An aspartate on a helix of the phosphocarrier protein HPr from Planctomycetaceae faced a pair of heavy-chain arginines in the starting antibody Fv. Around it lay a largely helical surface bordered by an acidic loop. All structures and outcomes here were model predictions, and experiments might show otherwise.

Target: MLRRQVTVNMVEGLHVRPISMIVEVVNDNGCFVQIRYGNKQVEANSQLNLMLLAAPQGSELELLAEGEGAEQVLDHLENLFLTNFEVEGTTESEQVI

Starting design: VH: EVQLVESGGGLVQPKGSLKLSCAASGFTFSNYRMNWVRQAPGKGLEWVARIKRKSGGAATYYADSVKDRFTISRDDSQSMLYLQMNNLKTEDTAMYYCVRNPHEYTPGGYRPTRMYWGQGTLVTVSA VL: DIQMTQSTSSLSASLGDRVTISCRASQDILILLNWYQQKPDGTVKVLIYYADELASGVPSRFSGSGSGTDYSLTISNLEQEDIATYFCQQRLSPPYTFGGGTKLEIK

Here is the predicted structure of the unmutated complex.
């Protein structure tokens, strides 16, 4: 079981939009993923279960993954938390217009 | 500059076979998942197949319409994506596009990127 | 499989107009929806990820919105270069199905 620590930096907390993006990553990779917040630990493939974490801004979460591709999934999820779930942030080598 | 160049299209008879290629350049091909998408003449887009990175087992997924007839594969040393098409049917007539997913997975971590589409190669299945 | 429906297959508008193209999913797709532009020469590019996030280099006159099963693409201040066919695609689960497309023409 691989583990990563992340912080909820979004003003609205862990709400429906970031949760949908987490569900996408987990479903596309197919490995077993859980998120822990305090005494709560839920599977990350369920929008409803992730909403139950009710993690506000500033929350410290632990990401847990097991199975093939677990490290890649954690790398992806960690990046989402670090970038406040931005898509196509500044990409130096890919921004040729 | 990212480029995806498809080739190998042409005219083929029903029940025949054809192998498409996509030459990738301008990026580290082995770090990306790749797709084939097709468009029949005058019709919409249809997702065909996806292949994951070789370091992740190169797992494949196919649309039901092509399952068991088409095989997606990759050669990371040559930066090539392939689609082997067997037992072709007239409904397989389409422009075939090579598509790069907008996610780069490196040994050092994950990086979001842009989705890119090739220009397409035409396959015509006709008696 | 998730079915994606674009109820309008063809649309005519004038330069400078504001145009809205609709897309409906057969189930909740959790905002996991992309929009694509296909030019008349066949070239395809992504316009929008996650229902409303503009891809890099896409003009700000393009915008997306929606949630649940109903999504839309809006083009404000229509320009000649916007002549294209627009497709939505769900990204929730494979097969990653597309809508049927909406062809935009300038009057």
């Amino acid at each position: 079981m691989l583990r990563r620590q992340v912080t909820v930096n979004m003003v609205e907390g862990l709400h429906v939009r970031p949760i949908s993006m987490i569900v996408e990553v987990v479903n596309d990779n197919g490995c077993f993923v859980q998120i822990r917040y305090g005494n709560k630990q839920v599977e990350a493939n369920s929008q409803l279960n992730l909403m139950l974490l009710a993690a506000p801004q500033g929350s410290e979460l632990e990401l847990l993954a097991e199975g093939e591709g677990a490290e890649q999934v954690l790398d992806h999820l960690e990046n989402l938390f670090l970038t406040n779930f931005e898509v196509e942030g500044t990409t130096e080598s890919e921004q040729v217009i | 500059e990212v480029q995806l160049v498809e080739s190998g299209g042409g005219l083929v008879q029903p029940k025949g076979s054809l192998k498409l290629s996509c030459a990738a350049s301008g990026f580290t091909f082995s770090n990306y998942r790749m797709n084939w998408v097709r468009q029949a003449p005058g019709k919409g887009l249809e997702w065909v197949a996806r292949i994951k990175r070789k370091s992740g087992g190169a797992a494949t997924y196919y649309a039901d319409s092509v399952k068991d007839r088409f095989t997606i594969s990759r050669d990371d040393s040559q930066s090539m994506l392939y689609l082997q098409m067997n037992n072709l049917k007239t409904e397989d007539t389409a422009m075939y596009y090579c598509v790069r997913n907008p996610h780069e997975y490196t040994p050092g971590g994950y990086r979001p990127t842009r989705m890119y589409w090739g220009q397409g190669t035409l396959v015509t299945v006709s008696a | 499989d998730i079915q994606m429906t674009q109820s309008t297959s063809s649309l005519s508008a004038s330069l400078g107009d504001r145009v809205t193209i609709s897309c409906r999913a057969s189930q909740d797709i959790l905002i996991l929806l992309n929009w694509y532009q296909q030019k008349p020469d066949g070239t395809v590019k992504v316009l929008i990820y996650y229902a409303d996030e503009l891809a890099s280099g896409v003009p700000s006159r393009f915008s997306g919105s929606g949630s649940g099963t109903d999504y839309s693409l809006t083009i404000s201040n229509l320009e000649q270069e916007d002549i294209a066919t627009y497709f939505c695609q769900q990204r929730l689960s494979p097969p990653y199905t597309f809508g049927g497309g909406t062809k935009l023409e300038i009057k």

Numbering runs sequentially along each chain. Each mutant was built on, and compared with, the best design so far, called the incumbent. Antibody residues are identified by chain, and the partners they contacted belong to the target.

## Mutant 1

The edits were heavy-chain P112S and light-chain L30I and S56T. The proline had grazed N79 and T91, the leucine had contacted S20, V23 and Q47, and the serine had no steady partner.

Predicted affinity increased, and all three edits were carried forward. Light-chain I30 added packing against S20, and light-chain T56 hydrogen-bonded to E88 and the G89 backbone. Heavy-chain S112 only brushed E88, so the light-chain contacts offered the likelier explanation.

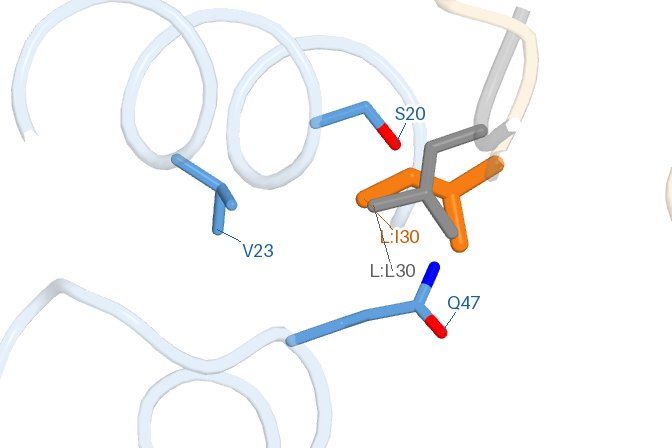
Light-chain L30I beside target S20, V23 and Q47, with the old side chain gray, the new one orange and target residues blue. Only one of the repeated predictions is pictured each time, with dashes for its possible hydrogen bonds; a bond that most other predictions lack is treated as absent in the text.

## Mutant 2

Heavy-chain R33N replaced an arginine that salt-bridged D28 and hydrogen-bonded to N29. Light-chain L92F altered a residue whose backbone bonded to N27.

The mutant ranked far worse. Although the phenylalanine reached V23, the asparagine offered D28 only a neutral hydrogen bond, probably a poor substitute for a charge pair.

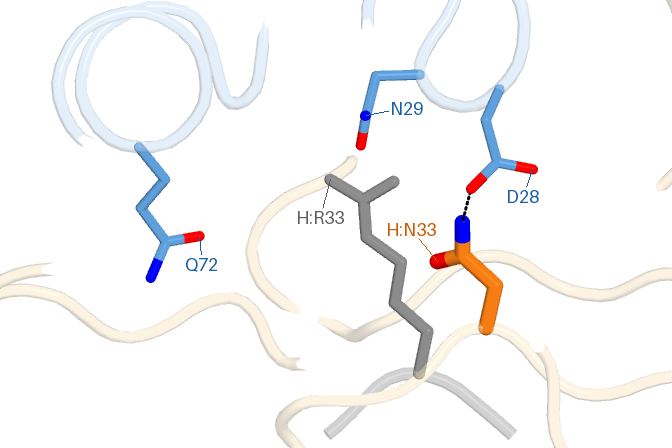
Heavy-chain R33N with target D28, N29 and Q72.

## Mutant 3

Heavy-chain H103D and light-chain I31L changed residues that had rested against H76 and against R17 and S20, respectively.

The predicted effect was negative. The aspartate still met H76, but the leucine merely skimmed V16 and S20, and the pose shifted. Isoleucine's branching may have fitted this helix better.

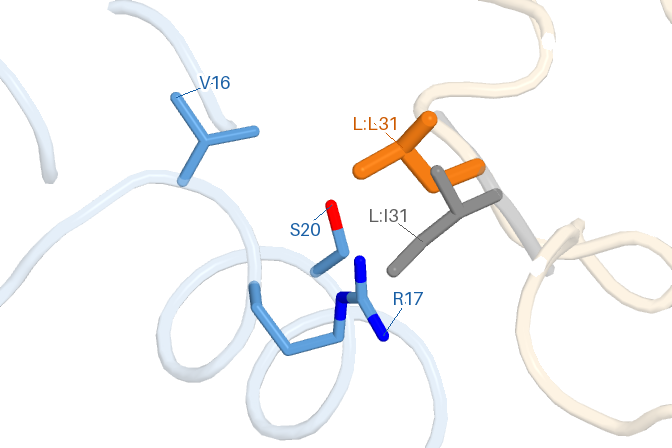
Light-chain I31L with target V16, R17 and S20.

## Mutant 4

Heavy-chain R33A removed the arginine facing D28 and N29, while light-chain T56S reverted the threonine bonded to E88 and G89.

Predicted affinity decreased sharply. Neither new residue held a steady contact, and the pose moved. As in mutant 2, losing the charge opposite D28 was a plausible cause.

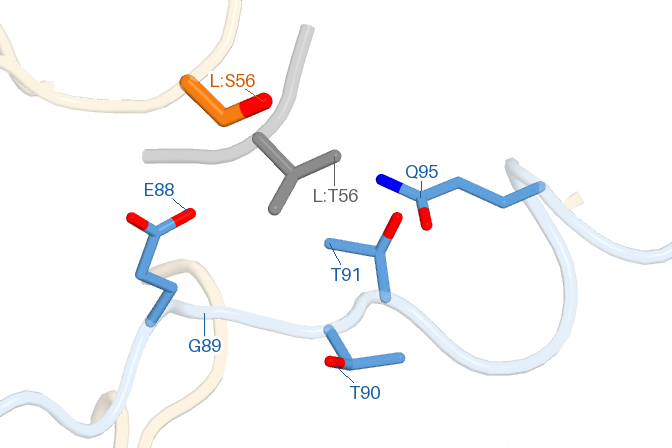
Light-chain T56S with target E88, G89, T90, T91 and Q95.

## Mutant 5

Heavy-chain G57K replaced a glycine whose backbone bonded to E68, and light-chain Y96W a tyrosine hydrogen-bonded to D28.

The pair was computed to be favorable, and this mutant became the incumbent. The lysine had no steady partner and the tryptophan only grazed D28, so their own contacts did not explain the gain. Elsewhere, heavy-chain K52, R111 and S112 gained hydrogen bonds to the backbones of D28, T90 and E88, respectively.

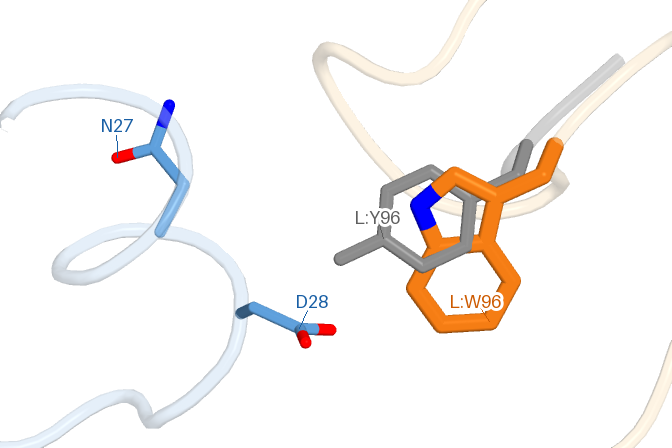
Light-chain Y96W with target N27 and D28.

## Mutant 6

Heavy-chain T113S, at a residue near E88, accompanied light-chain I30L and D52E. The isoleucine had lain against S20, V23 and Q47, and the aspartate had paired with R17.

This combination ranked worse. The glutamate kept the salt bridge and the serine made only glancing contacts, but the leucine lost packing against S20 and V23. That loss may have mattered, along with vanished heavy-chain bonds to N79, G89 and T90.

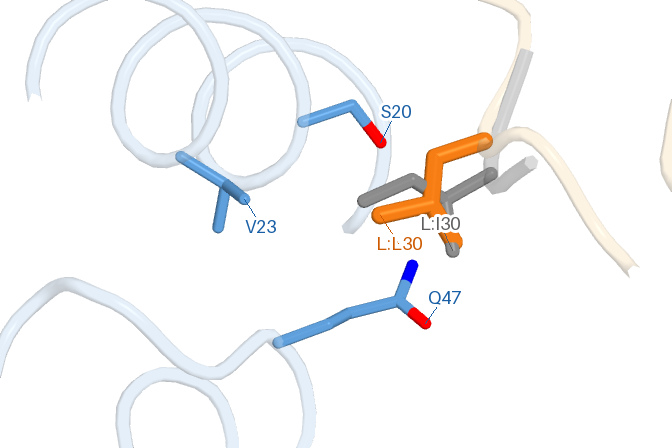
Light-chain I30L with target S20, V23 and Q47.

## Mutant 7

Heavy-chain E104W changed a residue without steady contacts. Heavy-chain Y105F took the hydroxyl from a tyrosine that lay against Q72 and H76 and hydrogen-bonded to the latter.

Predicted affinity fell. In a shifted pose, the tryptophan met T91 and the phenylalanine met D75. The hydroxyl had perhaps helped seat the ring at H76.

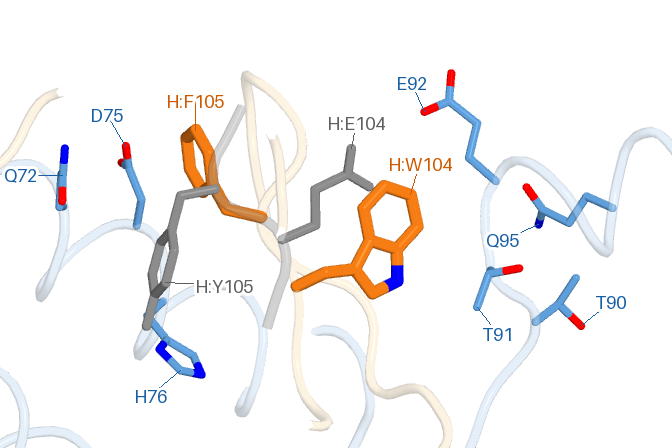
Heavy-chain Y105F and E104W with target Q72, D75, H76 and nearby loop residues.

## Mutant 8

Heavy-chain Y32R and T113N replaced a tyrosine with no steady partner and the threonine near E88.

The result was computed to be unfavorable. The arginine salt-bridged E94, and the asparagine engaged V87 and E88. However, the pose shifted and heavy-chain Y105 lost contacts with Q72 and H76, which possibly outweighed the additions.

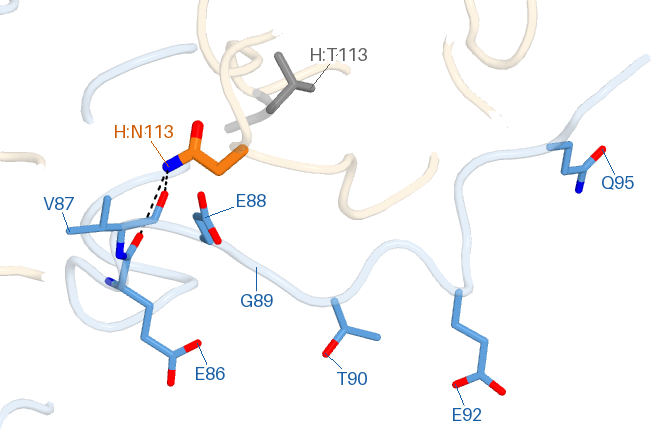
Heavy-chain T113N with the target loop around V87 and E88.

## Mutant 9

The edits were heavy-chain K52Y and T113Y and light-chain L32S. The lysine had bonded to the D28 backbone, the threonine had brushed E88, and the leucine had covered S20 and E24.

The predicted effect was strongly negative. The serine hydrogen-bonded to E24 but gave up S20, and both tyrosines made only marginal contact. Added bulk or lost packing may have displaced the pose, again costing heavy-chain Y105 its bond to H76.

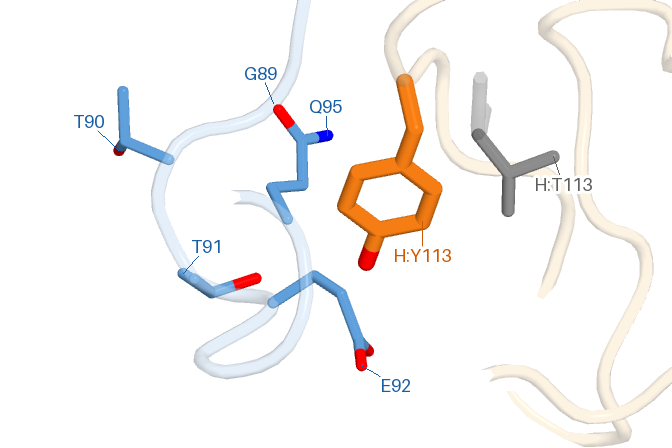
Heavy-chain T113Y with target G89, T90, T91, E92 and Q95.

## Mutant 10

Heavy-chain T113E changed the threonine beside E88, and light-chain I30F the isoleucine against S20, V23 and Q47.

The mutant ranked far worse, and no reliable complex was predicted. Repulsion from the acidic loop or crowding by the aromatic ring could have been responsible.

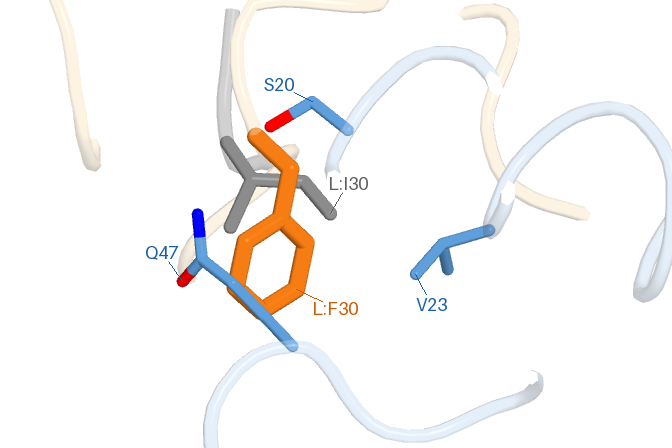
Light-chain I30F, laid onto the incumbent's pose, with target S20, V23 and Q47.

## Mutant 11

Light-chain I31T altered the isoleucine against R17 and S20. Light-chain Y50R replaced a tyrosine that spanned M21, E24 and V87, bonding to E24 and, through its backbone, to R17.

Predicted affinity dropped steeply, leaving the binding mode uncertain. Both edits removed nonpolar surface, and the arginine may also have been repelled by target R17.

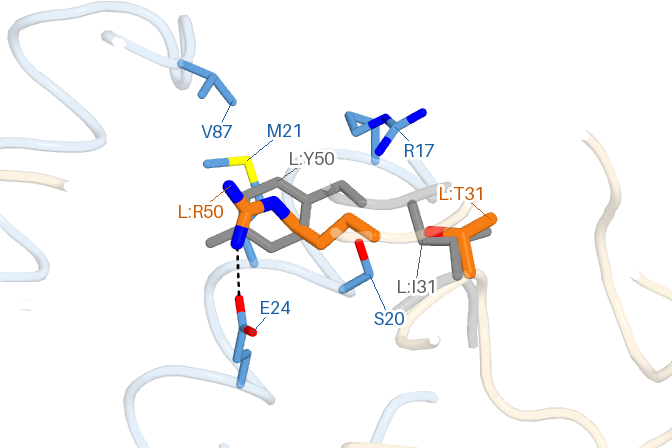
Light-chain Y50R and I31T with target R17, S20, M21, E24 and V87.

## Mutant 12

Heavy-chain Y110F edited a tyrosine that contacted D75, H76 and N79, with hydrogen bonds to the last two. Light-chain L92E replaced a leucine skimming V23 and N27.

Together they were computed to be highly unfavorable, and no dependable pose emerged. Either the missing hydroxyl or a new negative charge near this acidic surface might have been the cause.

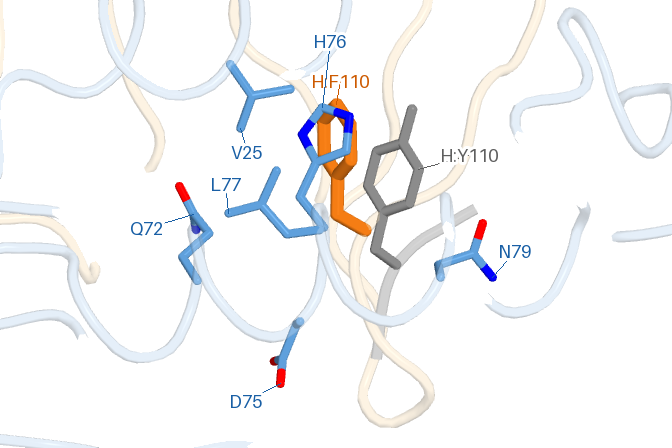
Heavy-chain Y110F, laid onto the incumbent's pose, with target D75, H76, N79 and their neighbors.

## Mutant 13

Heavy-chain G109N changed a glycine grazing D75. Light-chain Y49N changed a framework tyrosine that lay against V87 and E88 and hydrogen-bonded to the glutamate.

Predicted affinity decreased. The heavy-chain asparagine still only grazed D75, while the light-chain one had no steady contact, probably being too short. The pose also moved.

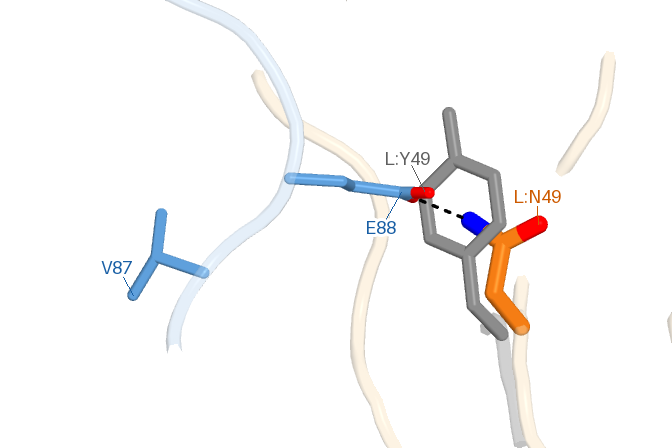
Light-chain Y49N with target V87 and E88.

## Mutant 14

Heavy-chain R111Q replaced the arginine bonded to the T90 backbone, and light-chain Y50F the tyrosine bonded to E24 and R17.

This mutant ranked far below the incumbent. The phenylalanine still covered M21, E24 and V87 but lost the hydrogen bonds, and the glutamine made only fleeting contacts. Packing alone apparently could not compensate.

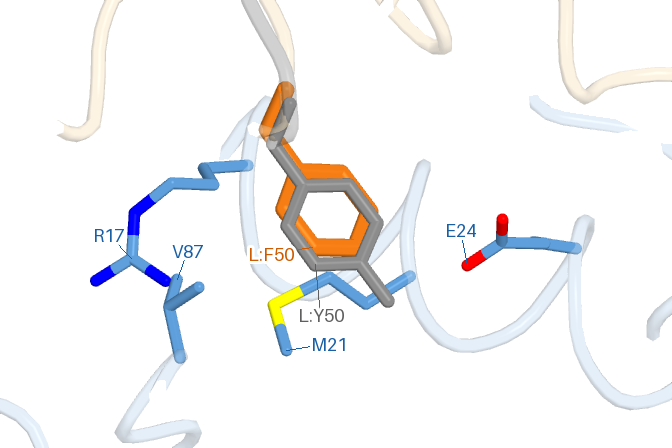
Light-chain Y50F with target R17, M21, E24 and V87.

## Mutant 15

Heavy-chain Y116N, at a residue without steady contacts, joined light-chain Y50R and L92G. The light-chain tyrosine had spanned M21, E24 and V87, and the leucine had brushed V23 and N27.

The predicted effect was severely negative, with no trustworthy pose. The edit shared with mutant 11, light-chain Y50R, was the natural suspect, though it was never tested alone.

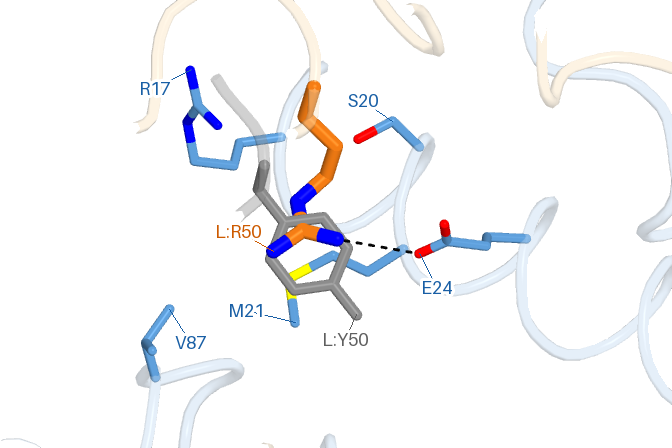
Light-chain Y50R with target R17, S20, M21, E24 and V87.

## Mutant 16

Heavy-chain K52M, S112R and R114K replaced residues bonded to the D28 backbone, the E88 and G89 backbones, and the E88 carboxylate, respectively.

Predicted affinity was essentially unchanged, and the incumbent stayed. The methionine grazed D28 and N29, the arginine met V87, and the lysine met T90 and E94. A new salt bridge from light-chain R91 to D28 may have offset the lost bonds.

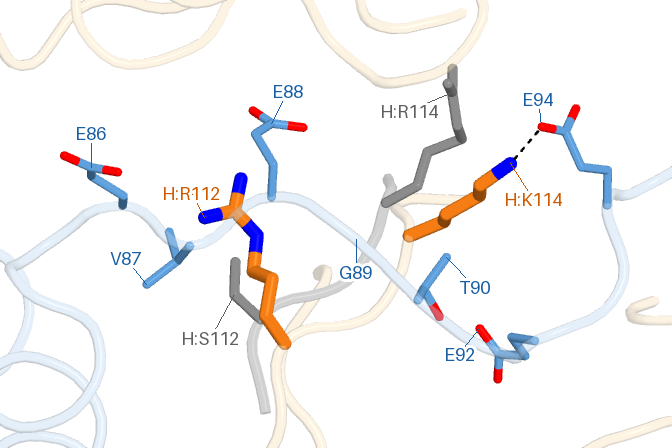
Heavy-chain S112R and R114K with the target loop around V87, E88 and T90.

## The resulting design

Mutant 5 was best overall, ranking far above the start with a confidently modelled interface. It carried heavy-chain G57K and P112S and light-chain L30I, S56T and Y96W.

Final design: VH: EVQLVESGGGLVQPKGSLKLSCAASGFTFSNYRMNWVRQAPGKGLEWVARIKRKSGKAATYYADSVKDRFTISRDDSQSMLYLQMNNLKTEDTAMYYCVRNPHEYTPGGYRSTRMYWGQGTLVTVSA VL: DIQMTQSTSSLSASLGDRVTISCRASQDIIILLNWYQQKPDGTVKVLIYYADELATGVPSRFSGSGSGTDYSLTISNLEQEDIATYFCQQRLSPPWTFGGGTKLEIK

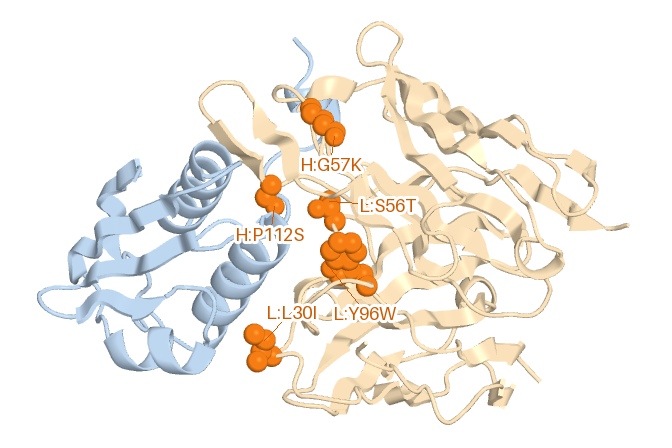
The final complex, with the target pale blue, the antibody pale orange and side chains that differ from the start as orange spheres.

Because edits always came in groups, individual preferences remained inferences. The predictions favored positive charge opposite D28, supplied by heavy-chain R33 and R50, and acids opposite R17, supplied by light-chain D52 and E53. They favored tyrosines, able both to pack and to hydrogen-bond, at heavy-chain 105 and 110 against H76, light-chain 50 against M21 and E24, and light-chain 49 against V87 and E88.

The helix bearing S20 appeared to suit aliphatic side chains: isoleucine at light-chain 30 and 31 and leucine at 32. The acidic loop was met by hydrogen-bond donors such as light-chain T56 and heavy-chain R111. The predictions argued against removing heavy-chain R33, stripping those tyrosines of their hydroxyls or rings, placing a bulky ring at light-chain 30, or adding acids beside the target's own.